The binder covers a patch of beta sheet and adjoining loops on LSm3, the eukaryotic U6 snRNA-associated Sm-like protein. The strands display valine, methionine and phenylalanine side chains, with several acidic residues and an arginine around them.

Target sequence: MADTEGAGTSSVSEPLDLVRLSLDEIVFVKLRGDRELKGRLHAYDSHCNLVLGDVEETIYVVEEDENEQEHIRTIKKQEEMLFVRGDSVVLISPQA

Starting minibinder, 64 residues: GLSKSKKAELVRKLEKLKKFREKRAKEIKDFKAEGGDPAFIKQMKKLLKKVVKRKLKRILKKFQ

A model of the two together, with the target as the first chain:
Amino acid sequence: MADTEGAGTSSVSEPLDLVRLSLDEIVFVKLRGDRELKGRLHAYDSHCNLVLGDVEETIYVVEEDENEQEHIRTIKKQEEMLFVRGDSVVLISPQA
Amino acid sequence: GLSKSKKAELVRKLEKLKKFREKRAKEIKDFKAEGGDPAFIKQMKKLLKKVVKRKLKRILKKFQ
Repeated sequence: MADTEGAGTSSVSEPLDLVRLSLDEIVFVKLRGDRELKGRLHAYDSHCNLVLGDVEETIYVVEEDENEQEHIRTIKKQEEMLFVRGDSVVLISPQA
Repeated sequence: GLSKSKKAELVRKLEKLKKFREKRAKEIKDFKAEGGDPAFIKQMKKLLKKVVKRKLKRILKKFQ
């Protein structure tokens, strides 16, 4: 089995090490349910619970018009503080 | 010297801030009750205090 996952590189490429380096930086967070966050990472824990500041939330909604044609609509929300449950987190990416 | 309508707007903004603080405080309390990490909880509280102070300052400056 030629898996190159982080088990053999835990000191360098562990997912929480990358999150640690993003403290006080802007991060992109993909959540379950077609929601995305962009905000400053103030804190995290081992379960990927996050405290974000100055957050922009983007929600993707699929809607049908009267002709049964699907359209994707985006809703943007602003929050000065948001607590994110780790079980909702799909992906955390630094925004360099 | 605020007008009656400006006083009412100020009260509404302060009530919204109070509700915001109560909601975030409840989130922190619930997380603590489920055994949340104390260091993480400390950061939740720290950010909440910072955000509440910032919001209050903005409200008061508008009605100075």

All structures and binding effects described here are computed, and none has been measured.

In the starting model, the binder's second helix lays Phe40, Met44, Leu47 and Leu48 against the sheet, then meets the target's Glu80 with Arg54, Lys55 and Arg58. Its first helix contributes Arg24, Phe31 and Glu34. Each variant is made from and compared with the working design, meaning the best so far, which at first is the starting sequence.

A8K leaves predicted binding about the same. This position in the binder's first helix has no lasting contact with the target as either alanine or lysine, so the added charge has no evident partner.

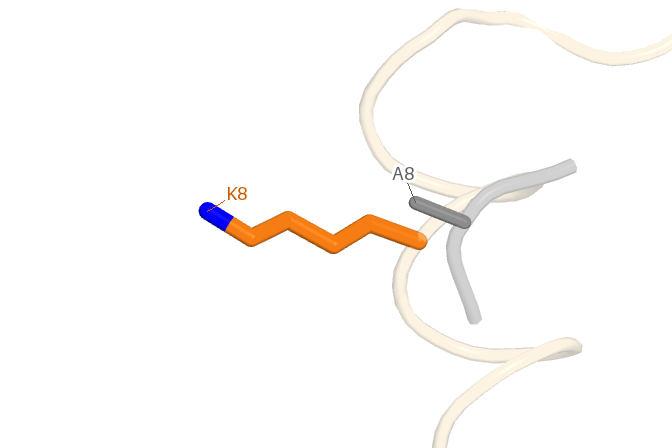
The A8K replacement, with the old side chain in gray and the new in orange; target residues, blue in other close-ups, are too distant to be drawn. Each close-up shows one of several predicted models, with close polar atoms joined by dashes; the description keeps to bonds found in a majority of the models.

Q43T, in the second helix, also has a neutral predicted effect. Glutamine rests against the target's Ala43, and the shorter, branched threonine touches His42 as well. Meanwhile, binder Met44 and Leu47 lose contact with target Val51, so gains and losses may cancel.

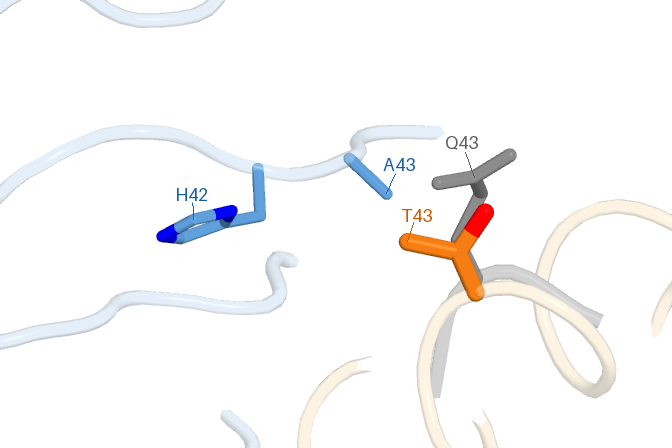
Q43T beside target His42 and Ala43.

With F20E, the calculation shows no real preference. The first-helix phenylalanine only grazes target Met81, and glutamate finds no steady partner. Binder Met44 leaves target Val51 and binder Lys55 loses its salt bridge to Glu80, apparently at little cost.

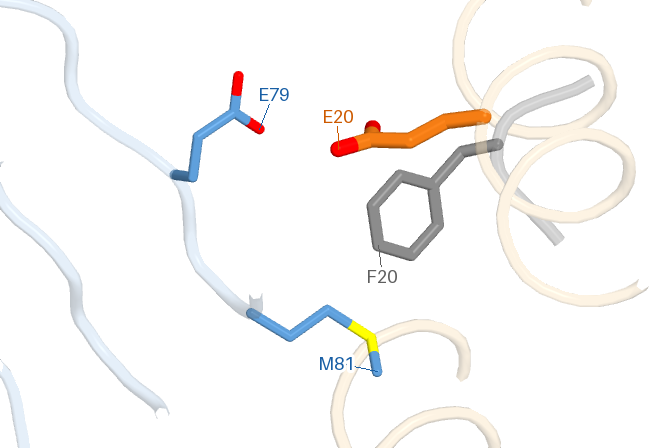
F20E with target Glu79 and Met81.

D37R is predicted to weaken binding greatly. Asp37 lies in a binder loop and makes no persistent target contact, yet the arginine variant cannot be placed reliably on the target. The contacts don't explain this. Aspartate often stabilizes turns and helix starts, so one possibility is that it helps position the second helix.

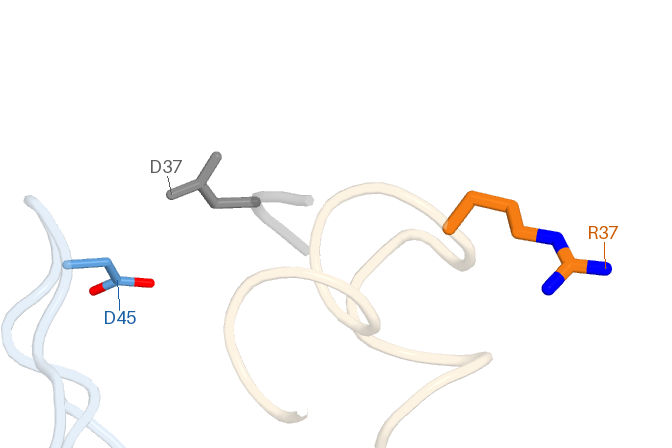
D37R laid onto the earlier design's pose, near target Asp45.

F20I is expected to bind about as well as the working design. Isoleucine gives up the ring's faint touch on target Met81, and the nearby packing shifts. Binder Ile28 takes over from Phe31 and Phe40 on target Phe83, the binder's own Val51 reaches Met81, and binder Met44 leaves the target's Val51. It looks like an even trade.

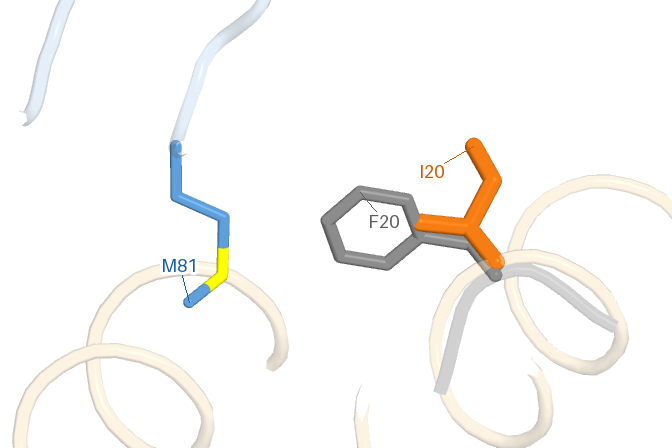
F20I next to target Met81.

For L48I, predicted binding is essentially unchanged. Either isomer sits against target Met81 from the second helix, and binder Phe20 and Val51 now join in. Binder Arg24 loses its salt bridge to Glu79 and its hydrogen bond to the Met81 backbone, which suggests that these are either dispensable or offset by the added packing.

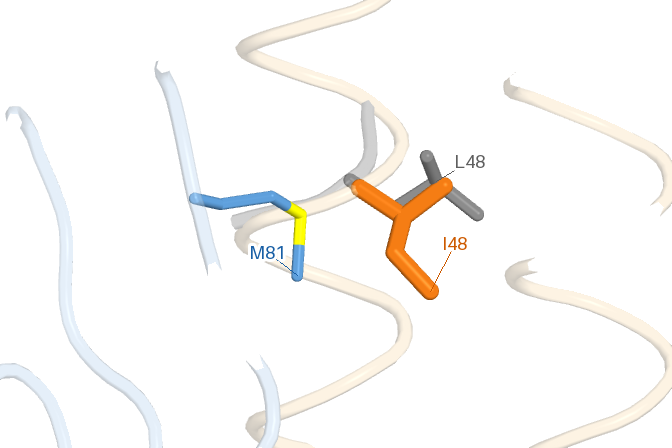
L48I with target Met81.

Q43H is neither favored nor disfavored by the calculation. Histidine lies against target Ala43 just as glutamine does. Binder Phe20 and Val51 pick up target Met81, while binder Met44 loses target Val51. With glutamine, threonine and histidine all comparable, this position seems tolerant of different polar shapes.

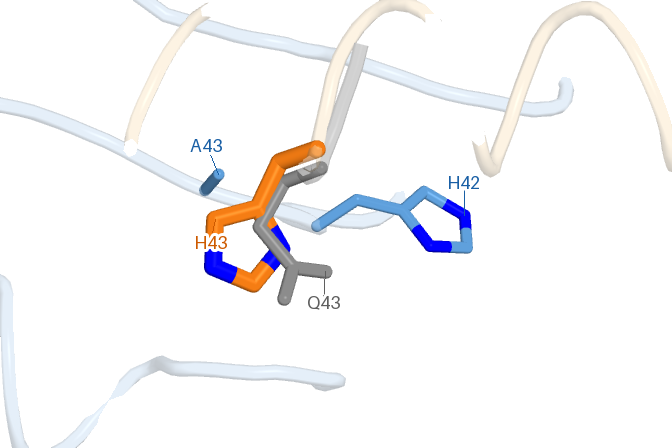
Q43H alongside target His42 and Ala43.

F40V makes little difference to predicted binding. The binder's phenylalanine spreads across target Ala43, Tyr44, Asp45, Asn49, Leu50, Val51 and Phe83, whereas the small valine reaches only Tyr44 and Asp45. Binder Leu47 also loses target Val51. The contacts leave it unclear why so much lost packing is tolerated.

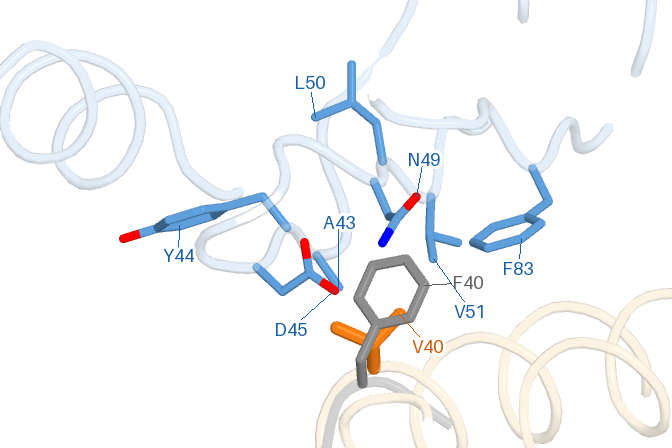
F40V among target residues including Tyr44, Asp45, Val51 and Phe83.

The predicted effect of K55H is neutral too. In the second helix, lysine lies against target Glu80 and forms a salt bridge with it. Histidine keeps the packing and offers a hydrogen bond instead, which appears to serve the carboxylate about equally well.

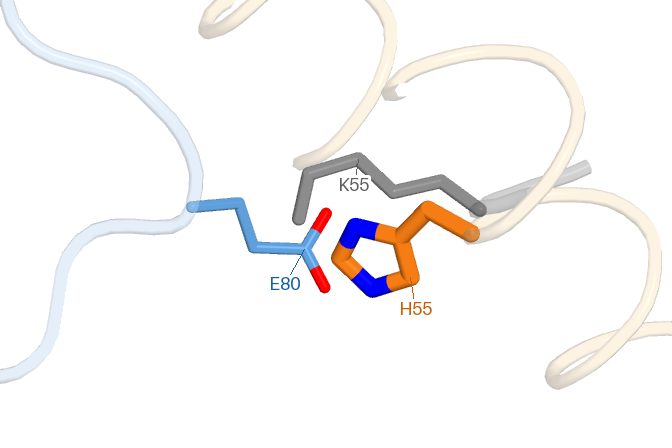
K55H with target Glu80.

R58I is expected to be a weaker binder. Arg58, further along the same helix, forms a salt bridge with target Glu80, while isoleucine has no charge and holds no contact. Binder Arg54 also loses its bridge to Glu80, and binder Met44 slips off target Val51. Poorer charge pairing at this acidic loop is the likely cause. The starting sequence remains the working design.

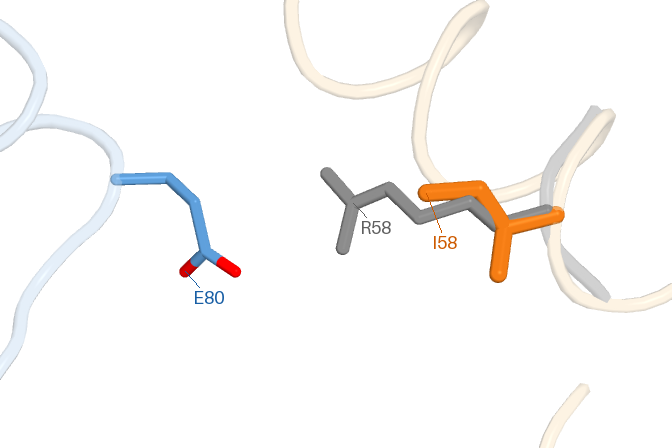
R58I near target Glu80.

L47F is predicted to strengthen binding. From the second helix, leucine touches target His42, Val51 and Met81, and phenylalanine keeps these while extending to Gly53. Since glycine has no side chain, it plausibly leaves a hollow in the sheet surface that the flat ring can cover.

Elsewhere, binder Phe20 settles on Met81, binder Arg24 and Ile28 replace Phe31 and Phe40 on Phe83, and binder Met44 leaves target Val51. This variant becomes the working design.

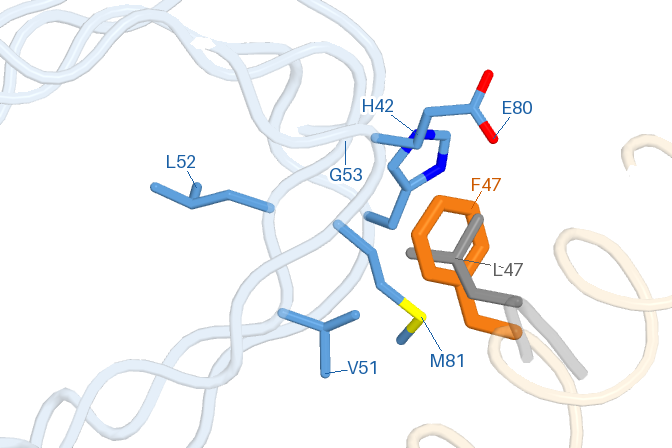
L47F with nearby target residues, including His42, Val51, Gly53 and Met81.

I28D is strongly disfavored by the calculation. In the working design, Ile28 of the first helix leans on target Phe83, but with aspartate there is no dependable model of the complex. A carboxylate is probably costly to strip of water beside that nonpolar ring, and aspartate is also a poor helix former.

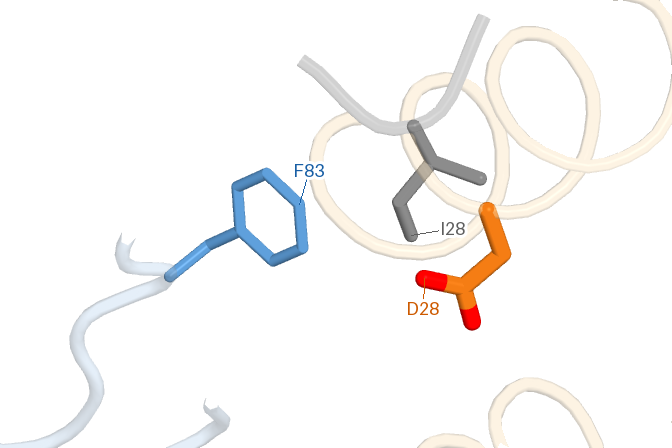
I28D beside target Phe83.

With I28L, predicted binding is weaker. Leucine is similarly hydrophobic but fails to hold the contact with target Phe83. Binder Phe31 and Phe40 return to that ring and Met44 to target Val51, while binder Arg24 loses Phe83 and its salt bridge to Glu79. The position seems to depend on isoleucine's shape as well as its nonpolar character.

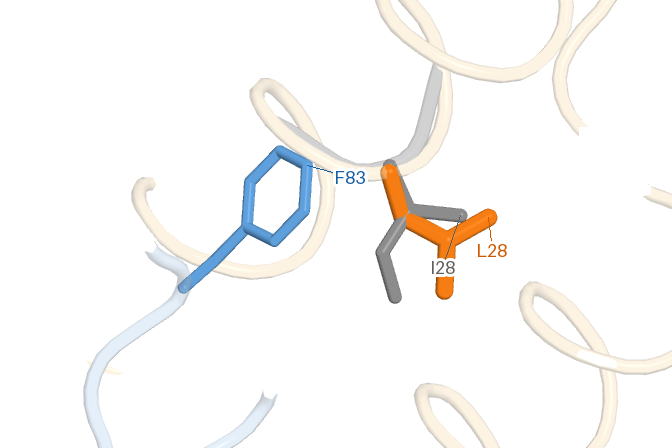
I28L beside target Phe83.

F40I has a large negative predicted effect. Isoleucine retains target Ala43, Tyr44, Asp45, Asn49 and Val51 and loses only Leu50, so the contacts hardly account for the size of the drop. Valine is tolerated here in the starting sequence, before L47F. The ring may matter more once the interface has repacked, but these variants don't separate that possibility from a difference between valine and isoleucine.

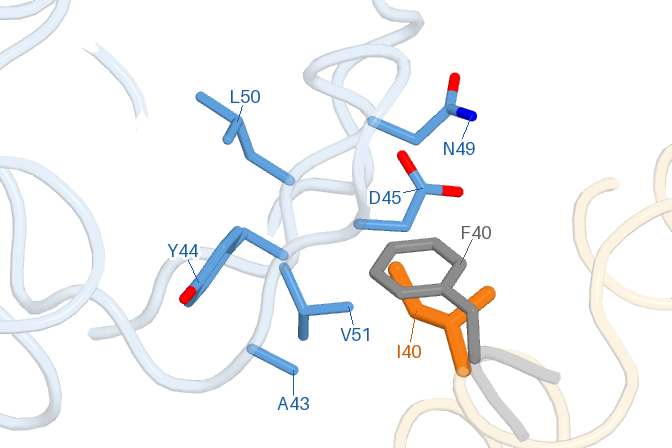
F40I with target Ala43, Tyr44, Asp45, Asn49, Leu50 and Val51.

F40N is expected to be a much weaker binder. The phenylalanine's broad contact with the sheet gives way to a complex with no trustworthy placement. A small polar amide is presumably a poor cover for this patch, though no specific new contacts can be assigned.

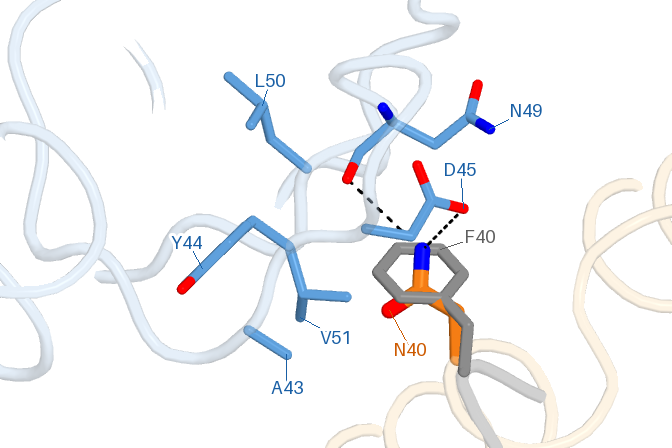
F40N with target Ala43, Tyr44, Asp45, Asn49, Leu50 and Val51.

Predicted binding is far weaker with F47D. Aspartate keeps only target Val51, losing the ring's contacts with His42, Gly53 and Met81. Binder Arg24 also lets go of Glu79 and Met81. A short, charged side chain probably leaves this largely nonpolar site poorly covered, which fits the order of phenylalanine, then leucine, then aspartate.

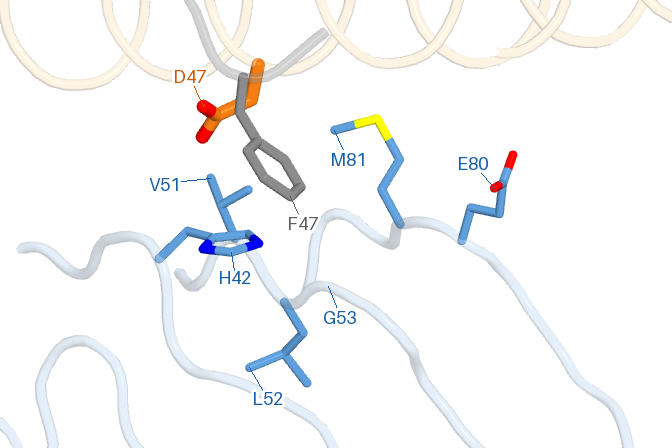
F47D with nearby target residues, including His42, Val51, Gly53 and Met81.

R24F is favored by the calculation and is carried forward alongside L47F. The first-helix arginine makes a salt bridge to target Glu79 and a hydrogen bond to the Met81 backbone, while lying against Met81 and Phe83. Phenylalanine keeps only the packing. A rigid nonpolar ring may suit the methionine sulfur and the neighboring aromatic ring better, and arginine's polar bonds may barely repay the cost of ordering and desolvating it.

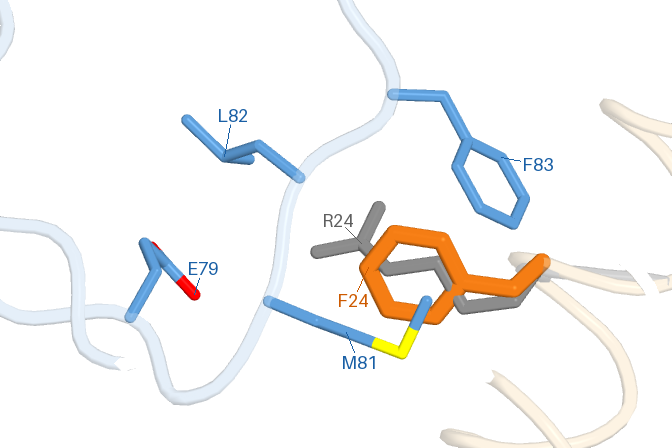
R24F with target Glu79, Met81, Leu82 and Phe83.

The best design overall is R24F+L47F, with much stronger predicted binding than the start and a confidently modelled interface.

Final sequence: GLSKSKKAELVRKLEKLKKFREKFAKEIKDFKAEGGDPAFIKQMKKFLKKVVKRKLKRILKKFQ

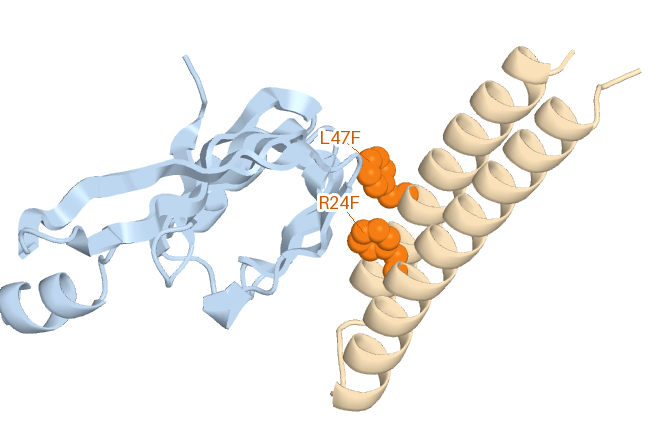
The whole final complex, with the target in pale blue, the binder in pale orange and the changed side chains, Phe24 and Phe47, as orange spheres.

On this target, the predictions favor well-fitted nonpolar cover over the sheet, flanked by complementary charges. Binder position 47 does best with phenylalanine over target His42, Val51, Gly53 and Met81, and position 24 with phenylalanine against Met81 and Phe83. Once Phe47 is present, the binder's Ile28 and Phe40 are preferred to every replacement tried. Around that core, binder Phe20, Leu48 and Val51 surround target Met81, and binder Glu27 and Met44 touch Phe83.

At the edges, the predictions favor keeping binder Arg58, which joins Arg54 and Lys55 at target Glu80, although histidine also serves at 55. Binder Glu34 pairs with target Arg85, but its contribution is untested. Binder positions 8, 20, 43 and 48 tolerate the replacements tried in the starting sequence. The changes to avoid, by these calculations, are aspartate at 28 or 47, asparagine at 40, arginine in place of the loop's Asp37, and isoleucine at 58. Even hydrophobic swaps such as I28L and F40I are predicted to weaken binding, so side-chain shape appears to count along with chemistry.